The target is a thioredoxin from the archaeal family Methanosarcinaceae, and the binder is a nanobody (VHH) of 121 residues.

Target sequence: MNEDDFNESDVIEATDENWEELIENQEKPMVVMFYLPTCAHCKDIEPYFRQYATEFRDSCTFIRMNGLLSARTARRYAVRATPTFKFFCRGKPIKEEVGMVYPSILRKSIEDLVRHGNECVLHTTPMPDEVSPYE

Starting nanobody: QWQLVESGGGLVQAGGSLRLSCTASGFTGIIEVMGWYRQTAGNEREWVALITRGGRPKYADSVKGRFTISRDNAKNTVYLQMNSLKPEDTAVYYCTAAEDIKSLGLGKFYWGQGTPVTVSS

Here is the predicted structure of the unmutated complex.
């Protein structure tokens, strides 16, 4: 499939240094794969993750992060295992899938995330917060 | 159960050297990667150096040529030799490890409690 050779990078490689820009400027739902290069199931699922990134590129942003090199972000979202898929809507994590995730399950989760894409945009309206003075 | 025990931190004058060590125990899987992060006052943690079980190191640009990472696989111990220390190297240094749970095909990663290093001018 020679045409797919030109689409080898629909997955954004994120790091601790560019994560804040990606999440603050989120215009579409995001799915983030936390991985380690030595993780066998990460290697098995990677081709499917890249395939879905191409298939859903107009409706969802696909990101991968090395969980050890980007430990600040992994720690922020309580990621302690790989693979971990985090699903973001309006800058907030709304779902995770950890461990042995079959491609069909991952695809279904992406489809569900995309189905809520308009809600993510509509939920960007700010709301006032109130902080207790006793905490 | 699992432990990452750091040692070797302390106070040192600029230009001096320190050697950090960290021993992993209580893990059931293979420790594929070990290494070090640091956190300076008022900042988030940044990686410093990582080393694979096969001995292949990776360094942050800020420490290349000054720091050397090594490990002893038989002891599950990682070392960070820090030479030509500068005041900006002052931080809490955290040991990190990545466990490969081969039967599940999963990776897990862990951090220690940290060891402080102060480099005075």
């Amino acid at each position: 499939m020679n045409e797919d050779d030109f689409n080898e990078s629909d997955v954004i490689e994120a790091t601790d240094e560019n994560w804040e820009e990606l999440i603050e400027n989120q215009e579409k739902p995001m799915v983030v794969m936390f991985y380690l290069p030595t993780c066998a199931h990460c290697k098995d699922i990677e081709p499917y993750f890249r395939q879905y990134a191409t298939e859903f590129r107009d409706s969802c942003t696909f990101i991968r992060m090395n969980g050890l090199l980007s430990a600040r972000t992994a720690r922020r979202y309580a990621v302690r295992a790989t693979p971990t898929f985090k699903f973001f809507c309006r800058g907030k994590p709304i779902k995770e899938e950890v461990g042995m995730v079959y491609p069909s399950i991952l695809r279904k989760s992406i489809e569900d995330l995309v189905r809520h894409g308009n809600e993510c945009v509509l939920h960007t309206t700010p709301m006032p917060d109130e902080v207790s003075p006793y905490e | 159960q699992w432990q990452l025990v750091e040692s070797g931190g302390g106070l040192v004058q600029a230009g001096g050297s320190l050697r950090l060590s960290c021993t992993a125990s209580g893990f059931t899987g293979i420790i594929e990667v070990m290494g070090w992060y640091r956190q300076t006052a008022g900042n988030e943690r940044e990686w410093v150096a990582l080393i694979t079980r096969g001995g292949r190191p990776k360094y942050a640009d800020s420490v290349k040529g000054r720091f050397t990472i090594s490990r002893d696989n038989a002891k599950n111990t990682v070392y960070l030799q820090m030479n030509s220390l500068k005041p900006e190297d002052t931080a809490v240094y955290y040991c990190t490890a990545a466990e490969d749970i081969k039967s599940l095909g999963l990776g897990k990663f862990y951090w220690g409690q940290g060891t402080p290093v102060t480099v005075s001018s």

The site consists mostly of target loops, which supply Leu36, Thr38, Cys39, Gly67 to Leu69, Val79 to Pro83, Gly99 and Met100. Helices add His41, Ala71, Arg72 and Arg75, and a strand adds Val98. The nanobody meets this surface with its framework and its binding loops, CDR1, CDR2 and CDR3. Numbering is sequential along each chain and follows no antibody scheme.

All structures here are computer models, and every effect on binding is predicted from them rather than measured. Each round alters the current lead, the best design so far, beginning with the starting nanobody.

## Round 1

Q: In CDR3, Asp100 grazes target Thr38, and Leu106 rests on target Gly99. What does D100L/L106N do?

A: Predicted affinity falls sharply, and the pair is dropped. The variant cannot be placed reliably on the target, so its contacts offer no explanation, and neither substitution can be blamed alone.

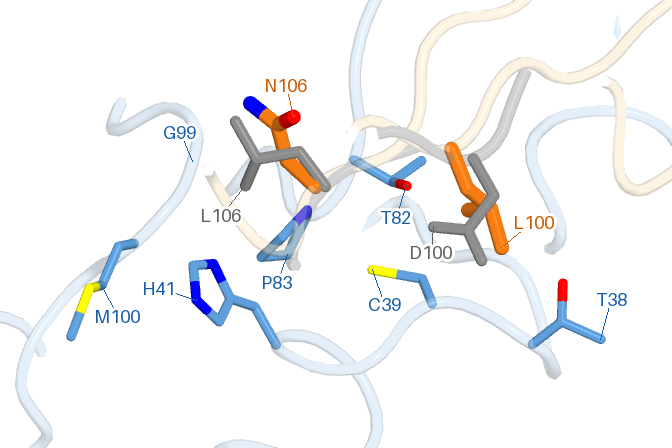
D100L/L106N near target Thr38, His41 and Gly99, with old side chains in gray, new ones in orange and target residues in blue. The close-ups each come from a single predicted structure, whose polar contacts are dashed; some don't hold up in repeat predictions, and the text doesn't count them.

## Round 2

Q: Lys108 in CDR3 lies against target Ala81. How does the charge reversal K108E fare?

A: It scores below the current lead. Glu108 only brushes target Arg80 and Ala81, and binder Tyr37 loses its hydrogen bond to the backbone of target Leu69. No salt bridge forms with Arg80, so glutamate may give up the packing of lysine's longer chain for little return.

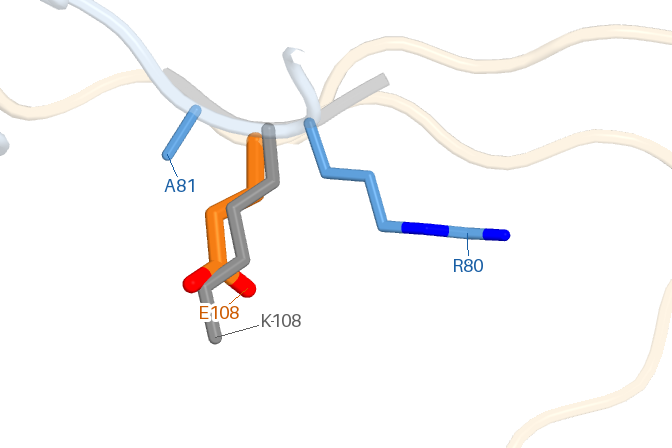
K108E beside target Arg80 and Ala81.

## Round 3

Q: L106T puts a smaller, more polar side chain where CDR3's Leu106 meets target Gly99. What follows?

A: Predicted affinity is about unchanged, and the current lead stays. Thr106 touches target Gly99 and Met100, and binder Leu104 also reaches Met100. Binder Tyr37 again loses its bond to target Leu69, which suggests that this loss need not be costly.

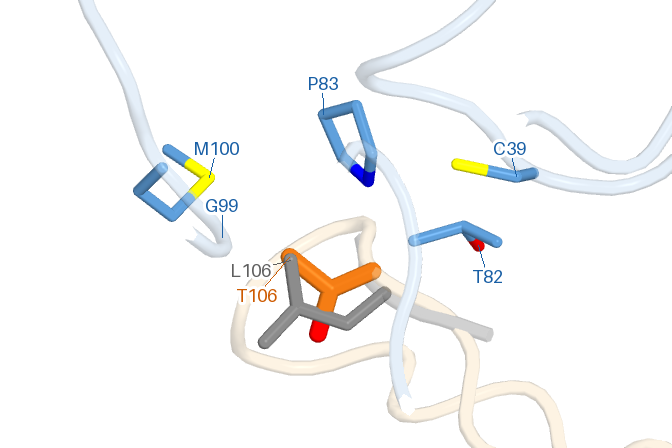
L106T near target Thr82, Gly99 and Met100.

## Round 4

Q: Phe109 in CDR3 sits among target Leu36, Gly67, Leu68, Val79, Arg80 and Thr82, and its backbone hydrogen-bonds to that of Arg80. What is the effect of F109H?

A: The predicted effect is strongly negative, and no dependable binding arrangement emerges. Histidine is aromatic but smaller and more polar, probably a poor match for a pocket lined partly by leucine and valine.

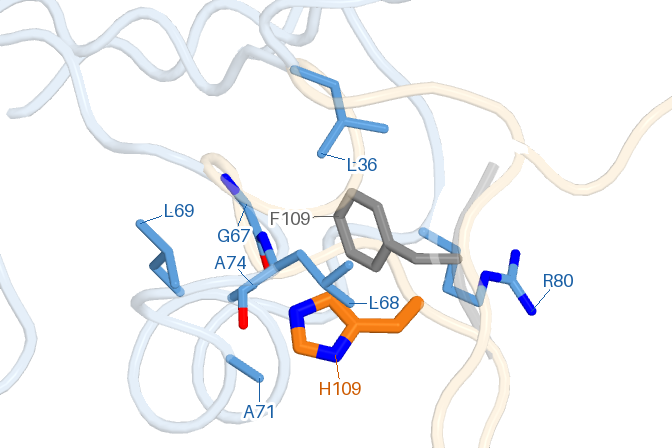
F109H laid onto the current lead's pose, among target Leu36, Gly67, Leu68 and Arg80.

## Round 5

Q: L106Y replaces the CDR3 leucine on target Gly99 with an aromatic residue. How does it compare?

A: The variant is predicted to bind worse. Tyr106 still contacts Gly99 but finds no new partner, and the bond from binder Tyr37 to target Leu69 is absent. The rigid ring may be more bulk than this spot can use.

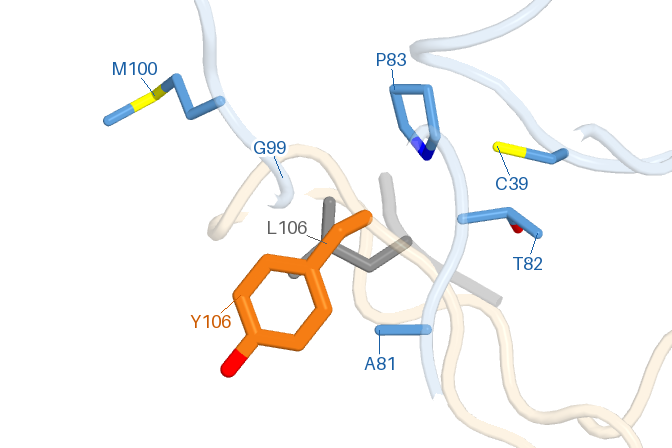
L106Y near target Ala81, Gly99 and Met100.

## Round 6

Q: D100T removes the charge of CDR3's Asp100, which has only glancing contact with target Thr38. What happens?

A: It scores about level with the current lead and is not kept. Thr100 remains at the fringe of Thr38. Binder Ala98 gains contact with target Leu68, binder Leu106 with target Met100, and binder Gly105 forms a backbone hydrogen bond with target Ala40, while binder Tyr37 loses its bond to target Leu69. Added contacts do not guarantee a predicted gain.

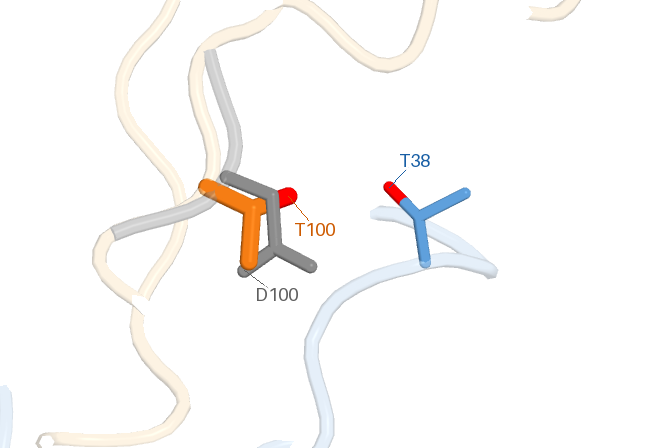
D100T next to target Thr38.

## Round 7

Q: F109R puts a long, positive side chain where CDR3's Phe109 meets target Leu36, Leu68, Val79 and their neighbours. Which way does the prediction move?

A: Predicted affinity falls steeply, and the binding geometry becomes uncertain. Burying a charge among nonpolar groups, close to target Arg80, is the likely penalty.

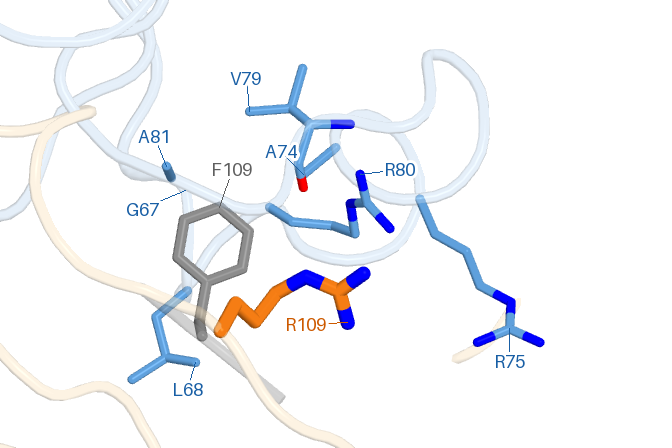
F109R laid onto the current lead's pose, near target Leu68, Arg75, Val79 and Arg80.

## Round 8

Q: Gly105 in CDR3 shares a backbone hydrogen bond with target His41. What comes of G105N?

A: The variant scores far below the current lead, with no trustworthy model of its contacts. Glycine allows close approaches and backbone angles that other residues find difficult, so the loop may depend on its small size or flexibility.

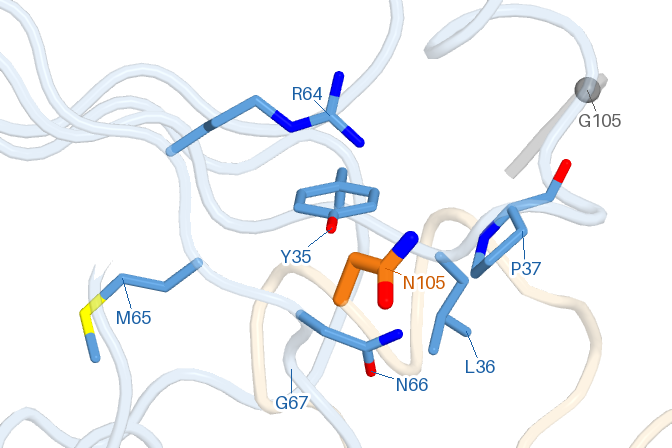
G105N laid onto the current lead's pose, near target Tyr35, Leu36, Pro37 and Asn66.

## Round 9

Q: In CDR1, Gly29 has no lasting contact with the target, while Val33 touches target Leu68. What does G29N/V33I do?

A: Predicted affinity rises, and this becomes the current lead. Asn29 stays off the interface, whereas Ile33 reaches target Leu36 and Thr38 as well as Leu68. Binder Tyr37 loses its bond to target Leu69, and binder Trp111 leaves target Ala71. Fuller nonpolar packing by isoleucine is a plausible cause, but neither substitution is tested alone.

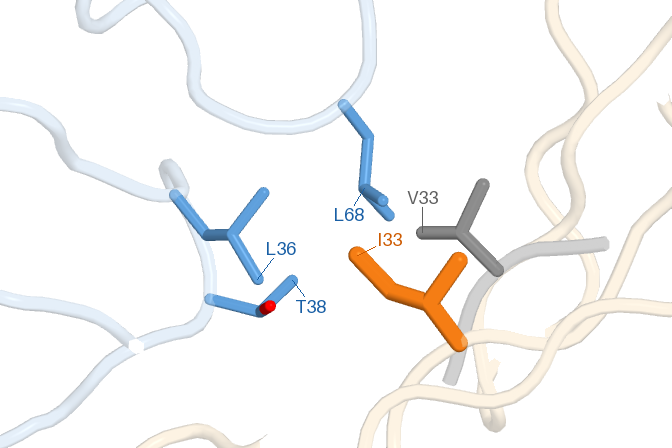
V33I with target Leu36, Thr38 and Leu68.

## Round 10

Q: Lys102 in CDR3 just skims target His41. How does K102P fare?

A: It is predicted to bind better and is carried forward. Pro102 has equally faint contact with His41, and binder Leu106 loses contact with target Val98, so the contacts do not explain the gain. Removing lysine's positive charge may help.

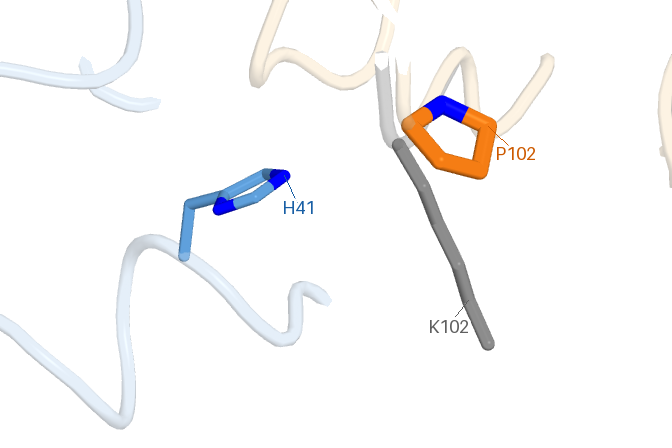
K102P beside target His41.

## Round 11

Q: Ile33 in CDR1 now lies against target Leu36 and Leu68. What is the effect of enlarging it with I33F?

A: The predicted effect is large and negative. Phe33 touches target Thr38 and Leu68 but not Leu36. Contacts shift elsewhere too: binder Ala98, Gly107 and Trp111 gain interactions, while Lys58, Gly105 and Leu106 lose some, including Gly105's backbone bond to target Met100. The ring seems too big to fit without displacing the nanobody.

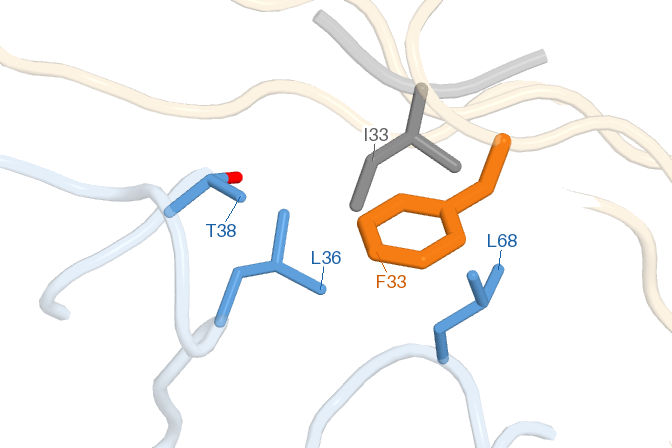
I33F with target Leu36, Thr38 and Leu68.

## Round 12

Q: Glu32 in CDR1 rests on target Thr38, and Phe109 in CDR3 contacts target Leu36, Gly67, Leu68, Arg80 and Thr82. What follows from E32D/F109T?

A: The variant is predicted to bind much worse, and its position on the target is unresolved. Small, polar threonine probably leaves the pocket underfilled, though the shorter Asp32 may share the blame.

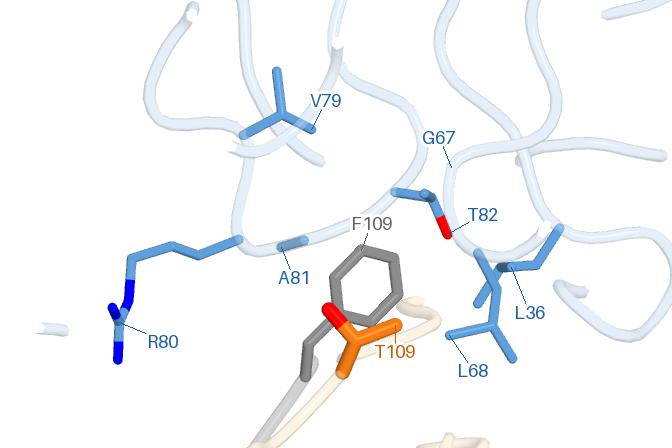
F109T among target Leu36, Leu68, Val79 and Arg80.

## Round 13

Q: In CDR3, Leu106 touches target Ala81 and Gly99, while Phe109 occupies the pocket by target Leu36 and Leu68. How does L106E/F109M compare?

A: Predicted affinity holds roughly steady, and the current lead stays. Glu106 keeps the leucine's contacts. Met109 touches target Leu36, Gly67, Leu68, Val79, Arg80 and Ala81 and preserves the backbone bond to Arg80. Nonpolar bulk may matter more here than aromaticity, although the substitutions could be offsetting each other.

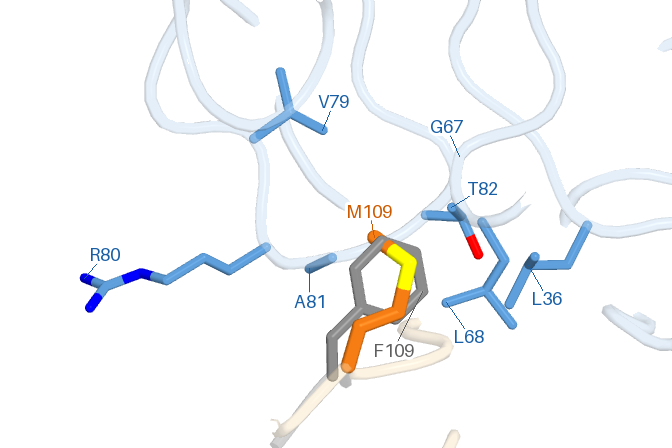
F109M among target Leu36, Leu68, Val79 and Ala81.

## Round 14

Q: F109Y adds a hydroxyl to the CDR3 ring that meets target Leu36, Gly67, Leu68, Arg80 and Thr82. What happens?

A: It scores far below the current lead. Tyr109 keeps the backbone bond to target Arg80 and adds hydrogen bonds to the backbones of target Gly67 and Val79, but leaves Thr82, and binder Ile33 parts from target Leu36. The new bonds probably fail to repay the cost of stripping water from the hydroxyl and making room for it.

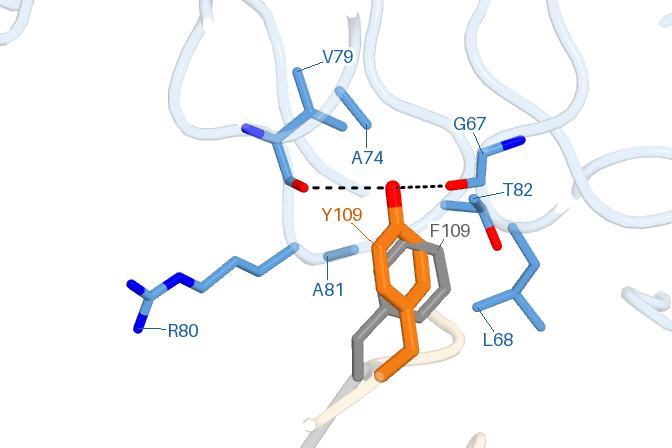
F109Y near target Gly67, Val79, Arg80 and Thr82.

## Round 15

Q: Leu50 in CDR2 leans on target Leu68 and Leu69. What does L50G do?

A: Predicted affinity falls a long way. Gly50 makes no stable contact, binder Tyr37 loses both its packing and its hydrogen bond with target Leu68, and binder Ile33 loses target Leu36. Tyr37 instead bonds to target Arg75, and binder Arg45 meets target Arg72. The leucine appears to support a whole nonpolar cluster around Leu68.

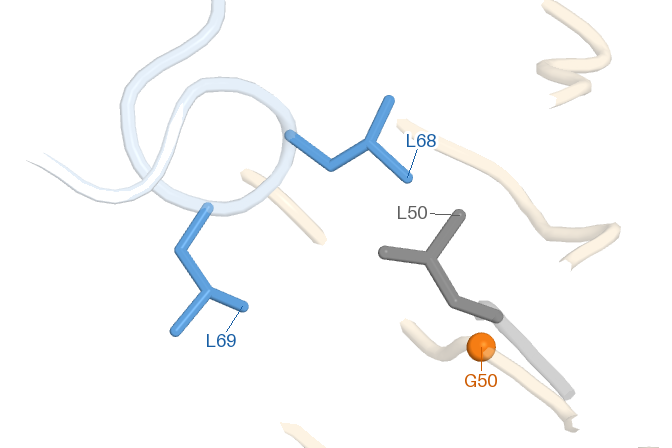
L50G opposite target Leu68 and Leu69.

## Round 16

Q: Gly107 in CDR3 makes a backbone hydrogen bond with target Thr82. What comes of G107M?

A: The predicted effect is positive, and Met107 joins the current lead. It retains that bond and settles against target Leu36 and Cys39. Binder Asp100 gains a hydrogen bond to target His41 and binder Phe109 reaches target Ala81, though binder Leu50 loses target Leu69. Flexible methionine likely covers nonpolar surface that glycine leaves open.

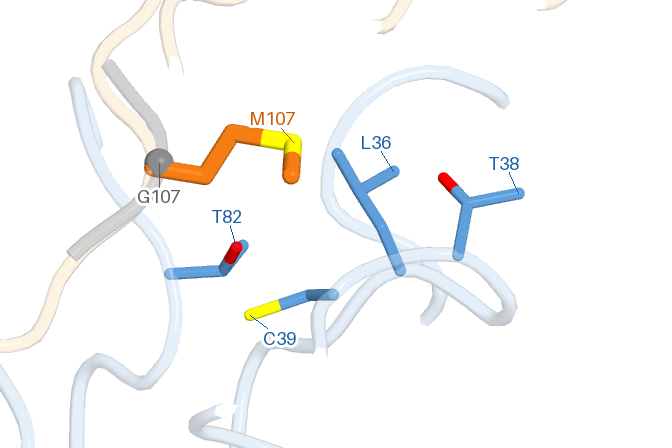
G107M with target Leu36, Thr38, Cys39 and Thr82.

## Round 17

Q: Pro102 in CDR3 is only just in reach of target His41. How does P102H fare?

A: It is predicted to bind about equally well, so proline stays. His102 makes fuller contact with His41 without a clear benefit. Since both residues serve, the earlier gain may owe more to losing lysine than to proline's rigidity.

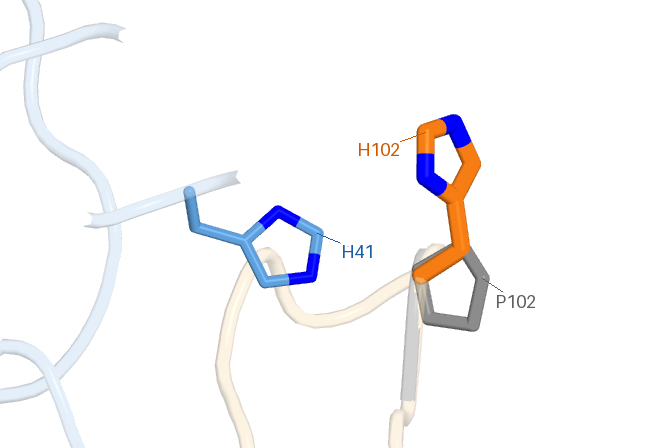
P102H beside target His41.

## Round 18

Q: Lys108 in CDR3 now lightly touches target Arg80 and Ala81. What is the effect of K108R?

A: The predicted effect is neutral, and lysine is retained. Arg108 makes the same marginal contacts. Taken with K108E, this suggests that a long, positive side chain suits the position better than an acidic one, though the contacts do not show why.

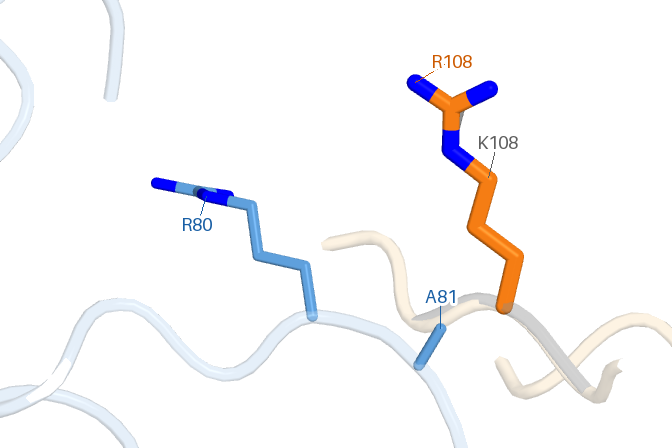
K108R beside target Arg80 and Ala81.

## The final design

The best design is the lead from round 16, carrying G29N/V33I/K102P/G107M. It is predicted to bind far better than the starting nanobody, and its interface is modelled with confidence.

Final nanobody: QWQLVESGGGLVQAGGSLRLSCTASGFTNIIEIMGWYRQTAGNEREWVALITRGGRPKYADSVKGRFTISRDNAKNTVYLQMNSLKPEDTAVYYCTAAEDIPSLGLMKFYWGQGTPVTVSS

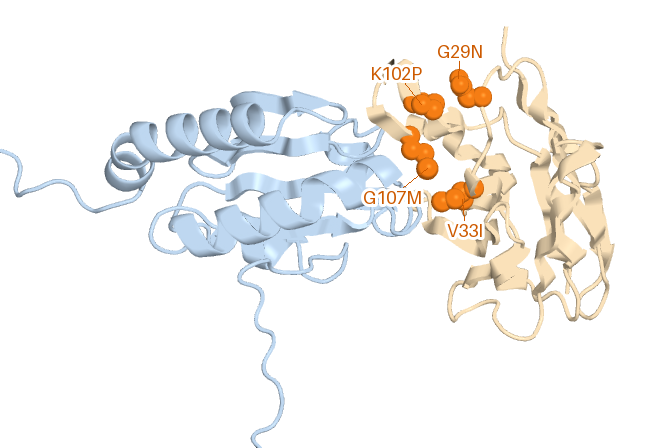
The whole final complex, with the target in pale blue, the binder in pale orange and side chains that differ from the start as orange spheres.

## What this target wants

The predictions favor nonpolar side chains of the right size around target Leu36 and Leu68. On the binder, that means phenylalanine at 109 (or possibly methionine), leucine at 50, methionine at 107 and isoleucine at 33, the last introduced together with Asn29. Backbone hydrogen bonds frame this packing: binder Gly105, Met107 and Phe109 pair with target Met100, Thr82 and Arg80, respectively, and the side chain of binder Tyr37 bonds to the backbone of target Leu68.

The binder's edge positions allow more choice. Threonine is tolerated at 100 or 106, proline or histidine suits 102, and lysine or arginine suits 108.

The predictions argue against polar or charged groups at binder position 109, even ones that add hydrogen bonds. They also disfavor bulky rings at 33 and 106, glutamate at 108, asparagine in place of Gly105, and removing the side chain of Leu50.